# Editing a nanobody against a FimD/PapC C-terminal domain

The target is a FimD/PapC C-terminal domain-containing protein from Gammaproteobacteria.

Target sequence: MKFETDQRRPFQLRAQRADGAPLPFGAEVKDENDRSVGFVGQASVLYLRAEQPPTALTVQLRDGRCHIAKPTLALDASPGVCR

Starting nanobody, numbered sequentially along the chain: QVQLVESGGGPVEAGGSLRLSCAASGRTDSLFAMAWFRQAPGKEREFLSVLFWAFGYTSIADSVKGRFTMSRDPAKITVYLQMNGLKPEDTAVYYCAANLAGSWAAVDDEDDVDDWGQGTQVTVSS

Predicted complex (target, then binder):
Amino acid sequence: MKFETDQRRPFQLRAQRADGAPLPFGAEVKDENDRSVGFVGQASVLYLRAEQPPTALTVQLRDGRCHIAKPTLALDASPGVCR
Amino acid sequence: QVQLVESGGGPVEAGGSLRLSCAASGRTDSLFAMAWFRQAPGKEREFLSVLFWAFGYTSIADSVKGRFTMSRDPAKITVYLQMNGLKPEDTAVYYCAANLAGSWAAVDDEDDVDDWGQGTQVTVSS
Repeated sequence: MKFETDQRRPFQLRAQRADGAPLPFGAEVKDENDRSVGFVGQASVLYLRAEQPPTALTVQLRDGRCHIAKPTLALDASPGVCR
Repeated sequence: QVQLVESGGGPVEAGGSLRLSCAASGRTDSLFAMAWFRQAPGKEREFLSVLFWAFGYTSIADSVKGRFTMSRDPAKITVYLQMNGLKPEDTAVYYCAANLAGSWAAVDDEDDVDDWGQGTQVTVSS
């Protein structure tokens, strides 16, 4: 068995907290099924890899989590809002 | 717990290169990220780079961008820091760090690191 083959598709989007602040660098991002699909990169860009486009995202924070419903998975869209 | 063992440090002349290694062992199935930090004498620990293990993505701190690169060998569960164009101000103890899935908020904050290596000394002479 080989772990070098990655069948997940890449997605990226900008995101921010409800108050407009950036998300924490490196925070874990999960999909609607609580599966780890990515992380928060520099400039609050979410880098995702999933077999199917996520329909909702949860960002893990030190004191809890926030949610992005129905994200547009594109860098050139308005930032997703994590509430 | 993940055990981390750094190697590859040592003396080097200014302008030279070194490659540091950090091998991970133990409960590596929950590795989320591995990172490099350094601490120069009398200074606070400084974040240098991170690799997000399951995603293969790396990010390098601006202070060393263009000179340092991070990579991995998944078969050996090992990360590397390639350091080029070394300067005397790069003299420090270099630490490998690991963050596990589900337990933290920021990869560049030493207070959020789950496991540390013991460090390897890099000494850059003029």

All structures here are computed, and each reported effect rests on a model's assessment of the interface rather than on a measurement.

## 1. Positions 32 and 52

The first step changes the binder's phenylalanine 32 to leucine and phenylalanine 52 to tryptophan. Phe32, in CDR1, rests against target Glu28, while Phe52, in CDR2, covers target Gly26 and Phe39.

The predicted effect on binding is strongly unfavorable, and the starting design remains the current lead. The model cannot place the variant reliably. Losing one ring or enlarging the other could spoil the fit.

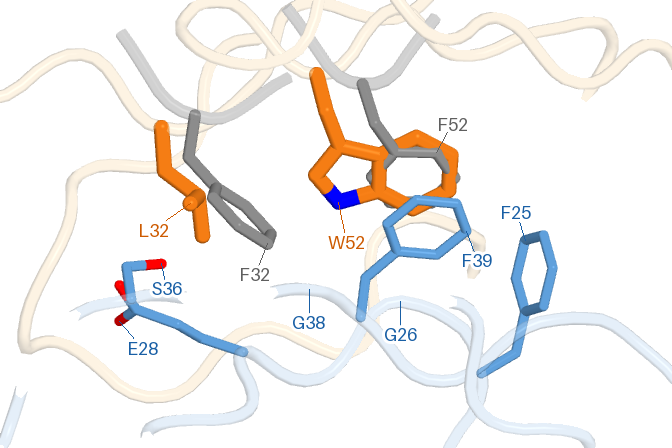
Phenylalanine 32 to leucine and phenylalanine 52 to tryptophan near target Gly26, Glu28 and Phe39, with old side chains gray, new ones orange and target residues blue. Dashes in these pictures mark polar contacts in a single prediction; the discussion ignores those that don't recur across predictions.

## 2. Positions 32, 57 and 59

This step changes phenylalanine 32 to proline, tyrosine 57 to phenylalanine and serine 59 to glycine. Phe32 meets target Glu28; in CDR2, Tyr57 lies against target Phe39 and Tyr47, and Ser59 against target Phe25.

The variant is predicted to reduce affinity greatly and is dropped. No dependable complex emerges. Proline restricts a backbone and glycine loosens it, so either loop may change shape.

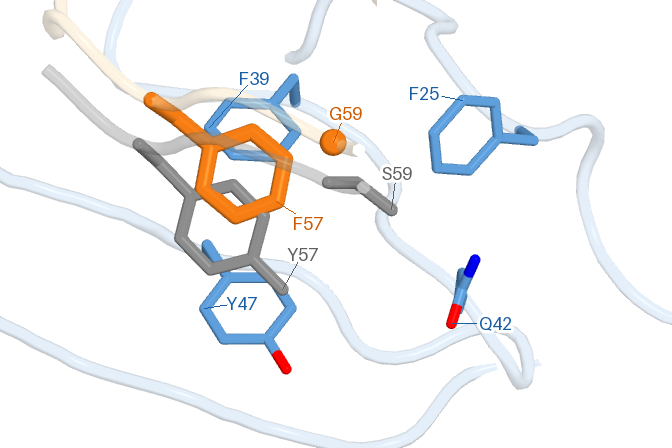
Tyrosine 57 to phenylalanine and serine 59 to glycine, with target Phe25, Phe39 and Tyr47.

## 3. Positions 57 and 108

Next come tyrosine 57 to tryptophan and aspartate 108 to isoleucine. Tyr57 contacts target Phe39 and Tyr47, and Asp108, in CDR3, leans on target Phe25.

Binding drops, per the model, so the lead stays. Both new residues keep the same partners, but binder Phe47 and Val107 lose contact with Phe25, including Val107's backbone hydrogen bond. One or both edits may shift the binder off this ring.

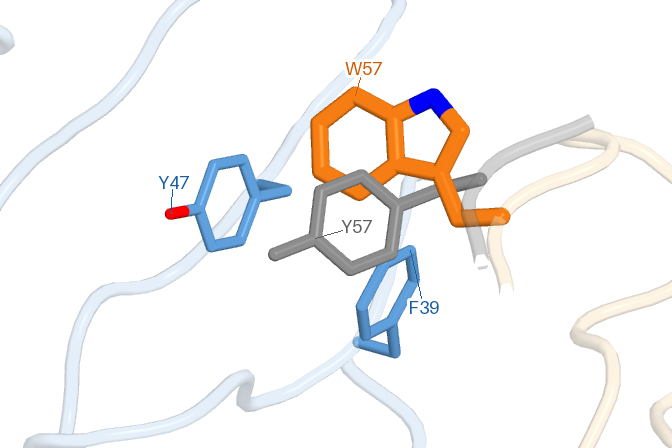
Tyrosine 57 to tryptophan beside target Phe39 and Tyr47.

## 4. Positions 57 and 104

Here the edits are tyrosine 57 to histidine and tryptophan 104 to tyrosine. Tyr57 sits against target Phe39 and Tyr47, and Trp104, in CDR3, against target Gly26.

The computed call on binding is favorable, and both edits enter the current lead. His57 keeps both aromatic neighbors, while Tyr104 now lies against target Pro24, Leu61 and Arg62. Its smaller ring may fit well among their nonpolar carbons, though neither edit can be credited alone.

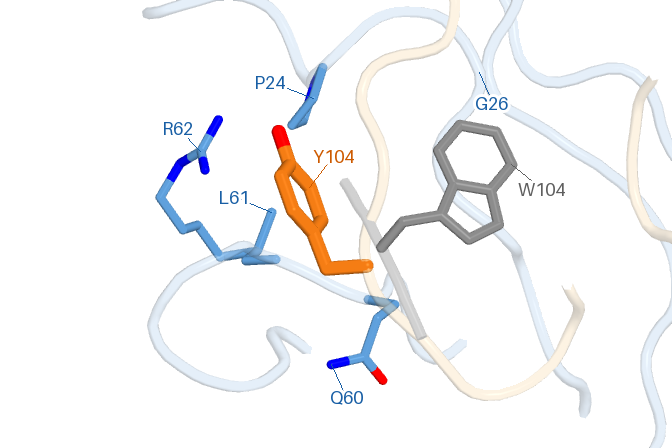
Tryptophan 104 to tyrosine, with target Pro24, Gly26, Leu61 and Arg62.

## 5. Positions 32, 52 and 55

This step changes phenylalanine 32 to leucine, phenylalanine 52 to isoleucine and phenylalanine 55 to methionine. All three rings touch target Phe39 in the current lead. Phe32 also meets target Glu28, Phe52 meets Gly26, and Phe55, in CDR2, spans Val37, Gly38 and Arg49.

Modelled affinity is much reduced, and the edits are discarded. The binder's position becomes uncertain. The replacements are still hydrophobic, which suggests that shape matters too: glycines leave a strand's backbone exposed, and flat rings cover it well.

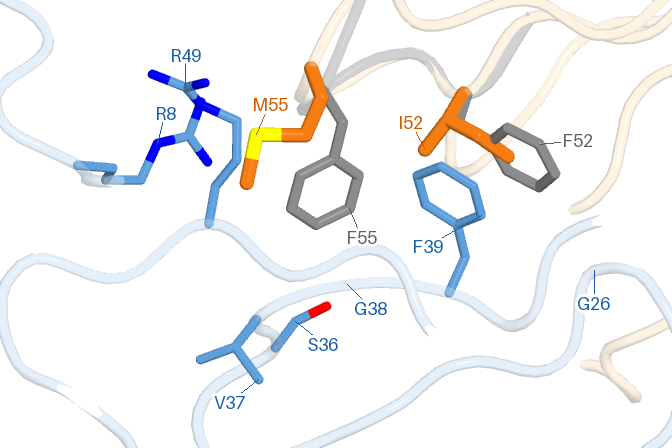
Phenylalanine 52 to isoleucine and phenylalanine 55 to methionine, overlaid on the lead's pose near target Gly26, Gly38, Phe39 and Arg49.

## 6. Positions 52, 59 and 108

The edits are phenylalanine 52 to aspartate, serine 59 to arginine and aspartate 108 to serine. Phe52 covers target Gly26 and Phe39, and the other two border target Phe25.

Predicted binding falls steeply, leaving the lead unchanged. The model finds no convincing arrangement. Burying aspartate against a nonpolar surface is usually costly, and arginine may crowd Phe25.

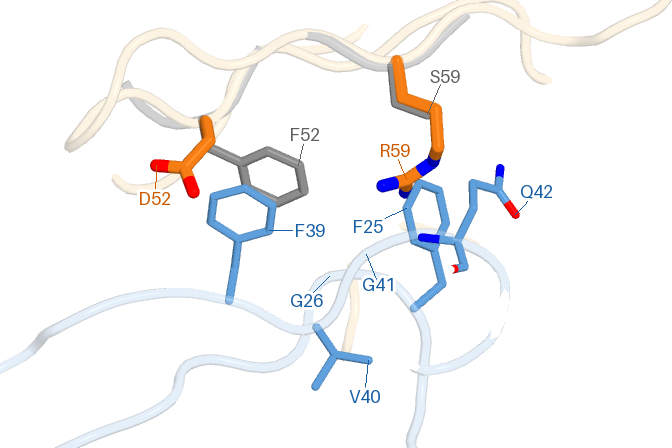
Phenylalanine 52 to aspartate and serine 59 to arginine, overlaid on the lead's pose near target Phe25, Gly26 and Phe39.

## 7. Position 54

This step changes alanine 54 to valine in CDR2. The backbone of Ala54 forms a hydrogen bond with target Arg8.

The predicted effect is unfavorable, and alanine stays. Val54 has no lasting contact with the target. Its branch close to the backbone may disturb the loop while offering nothing in return.

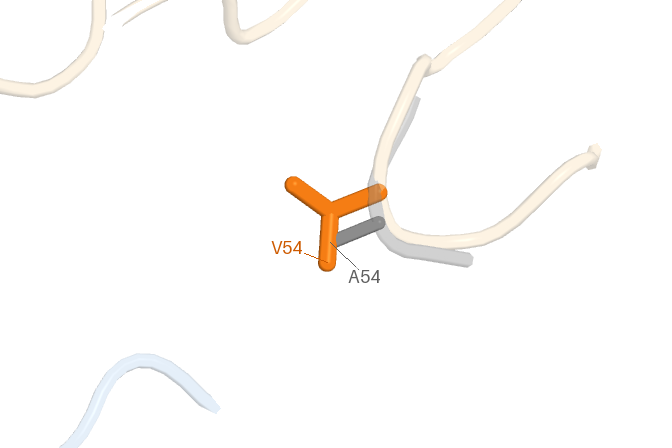
Alanine 54 to valine, with no target residue close enough to draw.

## 8. Position 102

The edit is glycine 102 to leucine in CDR3. Gly102 makes a backbone hydrogen bond to target Glu28.

The change is computed to weaken affinity sharply and is not kept. The variant cannot be docked with confidence. Glycine probably allows a close approach or a backbone bend that leucine cannot match.

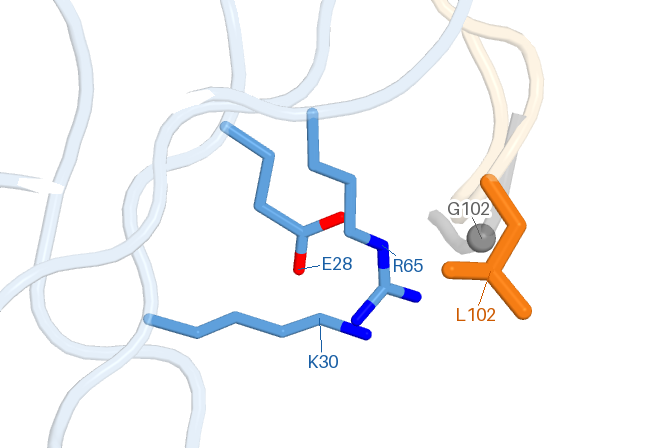
Glycine 102 to leucine, overlaid on the lead's pose near target Glu28, Lys30 and Arg65.

## 9. Positions 32, 57 and 112

This step changes phenylalanine 32 to tyrosine, histidine 57 to tyrosine and aspartate 112 to tyrosine. Phe32 touches target Glu28 and Phe39, His57 touches target Phe39 and Tyr47, and Asp112, in CDR3, forms a salt bridge with target Arg62.

Binding declines in the model, and the lead stands. New hydrogen bonds join Tyr32 to target Gly26's backbone, Tyr57 to target Tyr47, Tyr112 to Arg62, and the backbones of binder Ala105 and target Ala27. However, Tyr32 leaves Phe39, and Arg62 loses its salt bridges to both Asp112 and binder Asp109. Those losses may outweigh the gains.

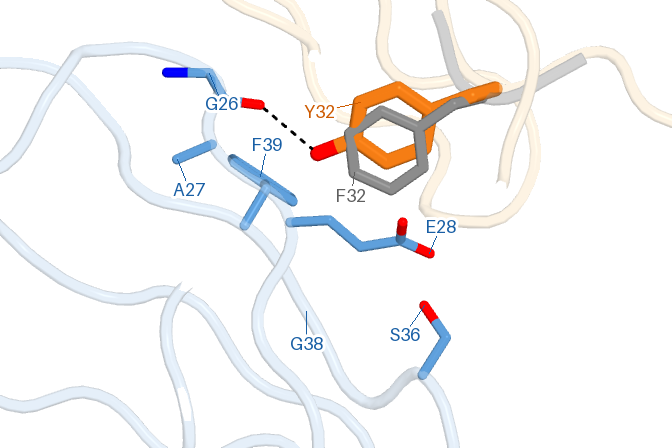
Phenylalanine 32 to tyrosine, with target Gly26, Glu28 and Phe39.

## 10. Positions 52 and 108

Next are phenylalanine 52 to methionine and aspartate 108 to isoleucine. Phe52 lies on target Gly26 and Phe39, and Asp108 on target Phe25.

The computed call is strongly unfavorable, so neither is kept. No reliable binding mode appears. Flexible methionine may be a poor substitute for a rigid ring, although Ile108 could share the blame.

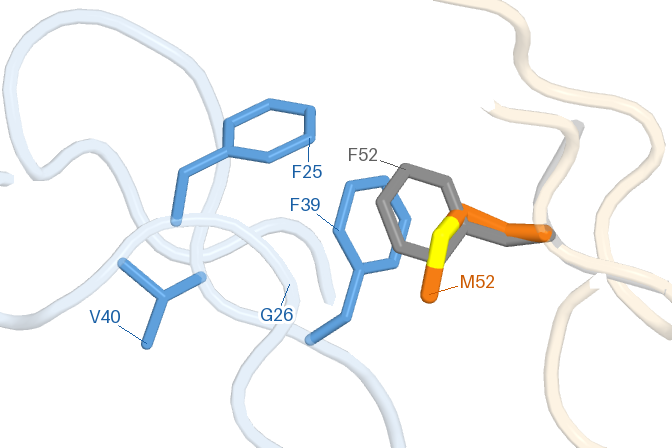
Phenylalanine 52 to methionine near target Phe25, Gly26 and Phe39.

## 11. Positions 106, 108 and 109

This CDR3 step changes alanine 106 to tyrosine, aspartate 108 to glycine and aspartate 109 to serine. Ala106 grazes target Phe25, Asp108 rests on it, and Asp109 pairs with target Arg62.

Predicted affinity is far lower, and the lead is retained. Tyr106 reaches target Pro24, Ala27, Leu61 and Arg62, hydrogen bonding to Arg62's backbone. Meanwhile Gly108 loses contact, Ser109 only brushes Arg62, binder Tyr104 leaves Pro24, and binder Val107 loses its hydrogen bond and side-chain contact with Phe25. The new ring may compete with Tyr104 for space as the loop loses its anchors.

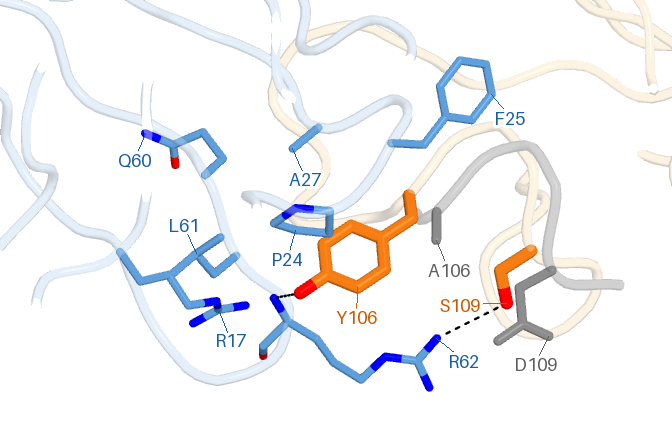
Alanine 106 to tyrosine and aspartate 109 to serine, with target Pro24, Phe25, Leu61 and Arg62.

## 12. Positions 50, 104 and 108

The edits are valine 50 to glutamine, tyrosine 104 to glutamate and aspartate 108 to isoleucine. Val50, in CDR2, and Asp108 both contact target Phe25; Tyr104 contacts target Pro24, Leu61 and Arg62.

Binding plunges, per the model, and the variant is set aside. Its placement is unresolved. Putting polar groups into two largely nonpolar contacts is a plausible cause.

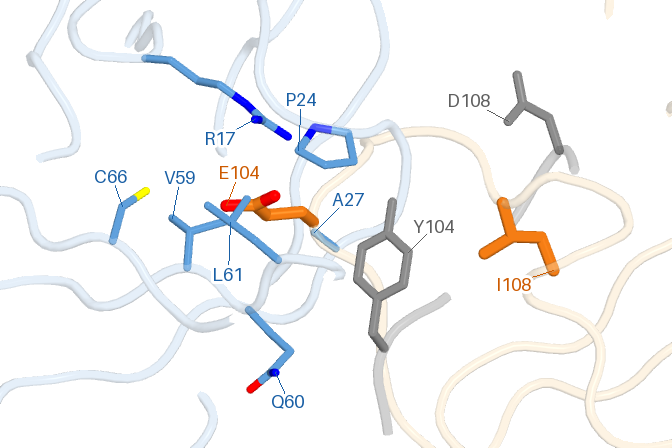
Tyrosine 104 to glutamate and aspartate 108 to isoleucine, overlaid on the lead's pose near target Pro24, Ala27 and Leu61.

## 13. Position 110

This step changes glutamate 110 to proline in CDR3. Glu110 makes no consistent contact with the target.

The predicted effect is favorable, and Pro110 joins the current lead. It makes no consistent contact either, so contacts do not explain the gain. Proline might steady the loop between Asp109 and Asp112, the binder's two partners for target Arg62.

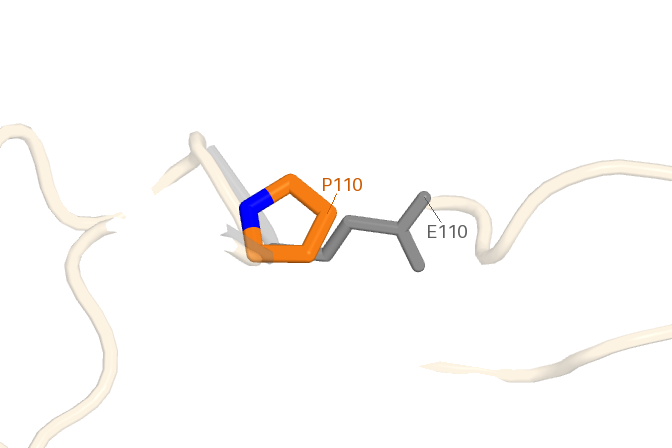
Glutamate 110 to proline, with no target residue close enough to draw.

## 14. Position 112

The edit is aspartate 112 to arginine. Asp112 forms a salt bridge with target Arg62.

This is an affinity-reducing change in the prediction, so aspartate stays. Arg112 still lies against Arg62, but two positive charges now sit together. Losing the attraction and adding repulsion likely explains the decline.

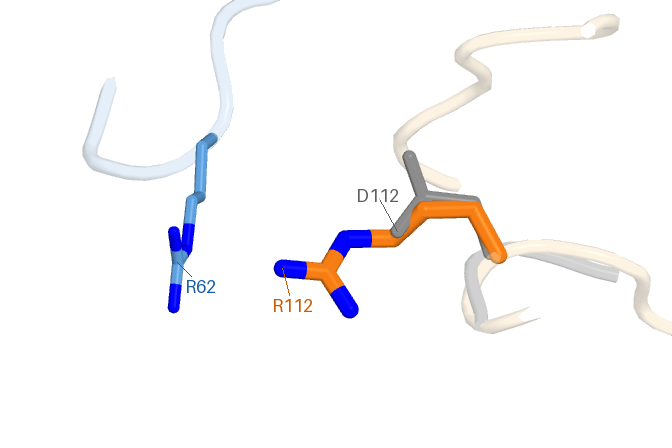
Aspartate 112 to arginine beside target Arg62.

## 15. Positions 52 and 101

This step changes phenylalanine 52 to leucine and alanine 101 to valine. Phe52 covers target Gly26 and Phe39, while Ala101, in CDR3, lightly touches target Glu28.

Modelled binding falls a long way, and the lead holds. The model settles on no trustworthy complex, as with each earlier replacement of Phe52. That pattern suggests a close fit to phenylalanine, though each replacement comes with other edits.

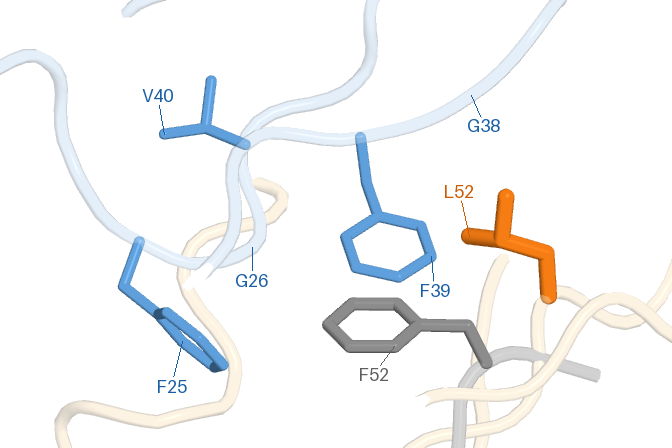
Phenylalanine 52 to leucine near target Phe25, Gly26 and Phe39.

## 16. Position 32

The edit is phenylalanine 32 to threonine. Phe32 rests against target Glu28 and Phe39.

The computed call is strongly unfavorable, and phenylalanine stays. Thr32 no longer holds on to the target. Binder Phe52 gains contact with target Phe25, but binder Ser59 loses it, and the hydrogen bonds from binder Ala54 to target Arg8 and binder Gly102 to Glu28 disappear. Since one edit causes all this, the ring probably helps seat the whole binder.

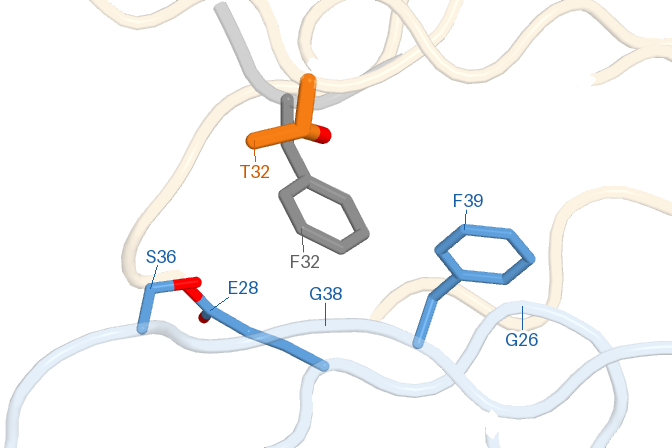
Phenylalanine 32 to threonine, with target Gly26, Glu28 and Phe39.

## 17. Positions 54, 58 and 103

This step changes alanine 54 to arginine, threonine 58 to valine and serine 103 to arginine. Ala54's backbone hydrogen bonds to target Arg8; Thr58, in CDR2, and Ser103, in CDR3, have no regular target partner.

The variant is predicted to enhance affinity, and all three edits enter the current lead. Arg54 only skims Arg8, Val58 stays clear of the target, and Arg103 brushes target Glu28 and Gln60. Attraction between Arg103 and Glu28 might help, but such faint contacts do not settle the cause. The hydrogen bond to Arg8 appears dispensable here.

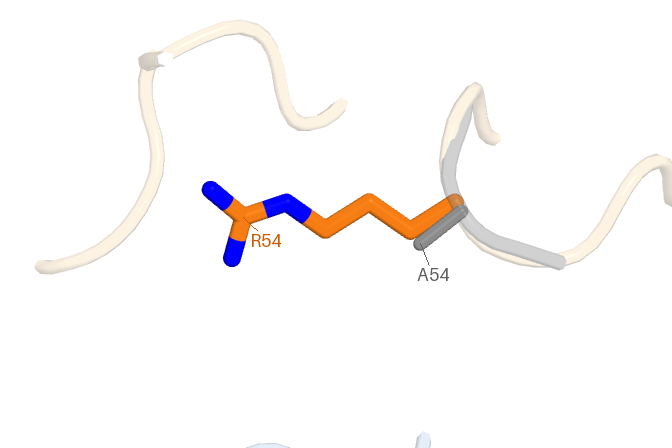
Alanine 54 to arginine, with no target residue close enough to draw.

## 18. Positions 55, 104 and 112

The edits are phenylalanine 55 to leucine, tyrosine 104 to asparagine and aspartate 112 to phenylalanine. Phe55 spans target Val37, Gly38, Phe39 and Arg49. Tyr104 now touches target Pro24, Gln60, Leu61 and Arg62, and Asp112 pairs with Arg62.

Binding drops heavily, per the model, and the lead is unchanged. Leu55 keeps only Phe39 and Arg49, Asn104 trades the ring's contacts for hydrogen bonds to the backbone at target Gly26 and Glu28, and Phe112 touches Arg62 without a salt bridge. Binder Ser59 gains a hydrogen bond to target Gln42, and binder Ala105 meets Leu61 and Arg62. These additions apparently cannot replace two rings and a charge pair.

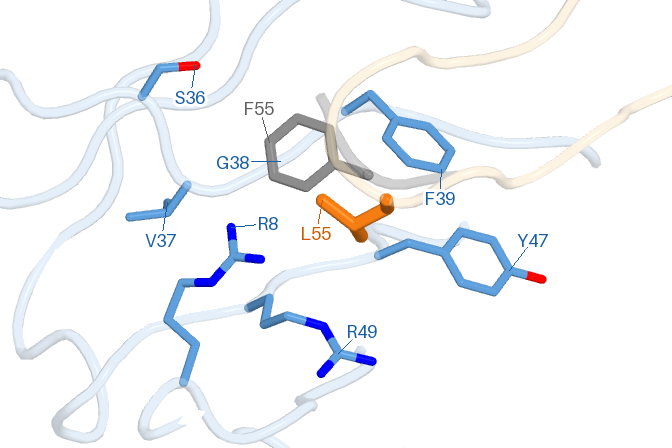
Phenylalanine 55 to leucine, with target Val37, Gly38, Phe39 and Arg49.

## What this target wants from a binder

The best design is the lead from step 17, with a confidently modelled interface and predicted binding far better than the start. It carries alanine 54 to arginine, tyrosine 57 to histidine, threonine 58 to valine, serine 103 to arginine, tryptophan 104 to tyrosine and glutamate 110 to proline.

Final sequence: QVQLVESGGGPVEAGGSLRLSCAASGRTDSLFAMAWFRQAPGKEREFLSVLFWRFGHVSIADSVKGRFTMSRDPAKITVYLQMNGLKPEDTAVYYCAANLAGRYAAVDDPDDVDDWGQGTQVTVSS

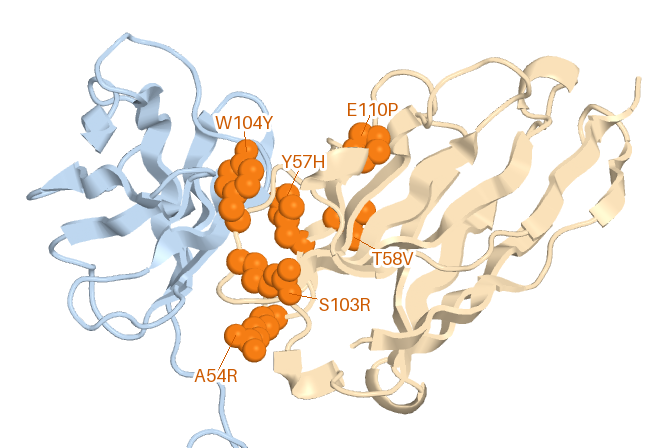
The whole final complex, with the target pale blue, the binder pale orange and side chains that differ from the start as orange spheres.

The predictions favor flat rings around target Phe39 and the neighboring glycines: phenylalanine at binder positions 32, 52 and 55, with histidine at 57. The evidence is most direct for Phe32, since the others change only in combination.

They also favor keeping target Phe25 enclosed by the binder's framework Phe47 together with Val50, Ser59, Val107 and Asp108, with Val107's backbone hydrogen bond intact. In CDR3, the preferred arrangement has glycine at 102 beside target Glu28, tyrosine at 104 against target Pro24 and Leu61, and aspartates at 109 and 112 facing target Arg62. Positions with little direct contact offer room for predicted gains, most clearly proline at 110.

The predictions argue against shrinking the rings around Phe39 to nonaromatic side chains, putting valine at 54, adding bulk at 102, placing a positive charge at 112, or giving up ring contacts and salt bridges for extra hydrogen bonds.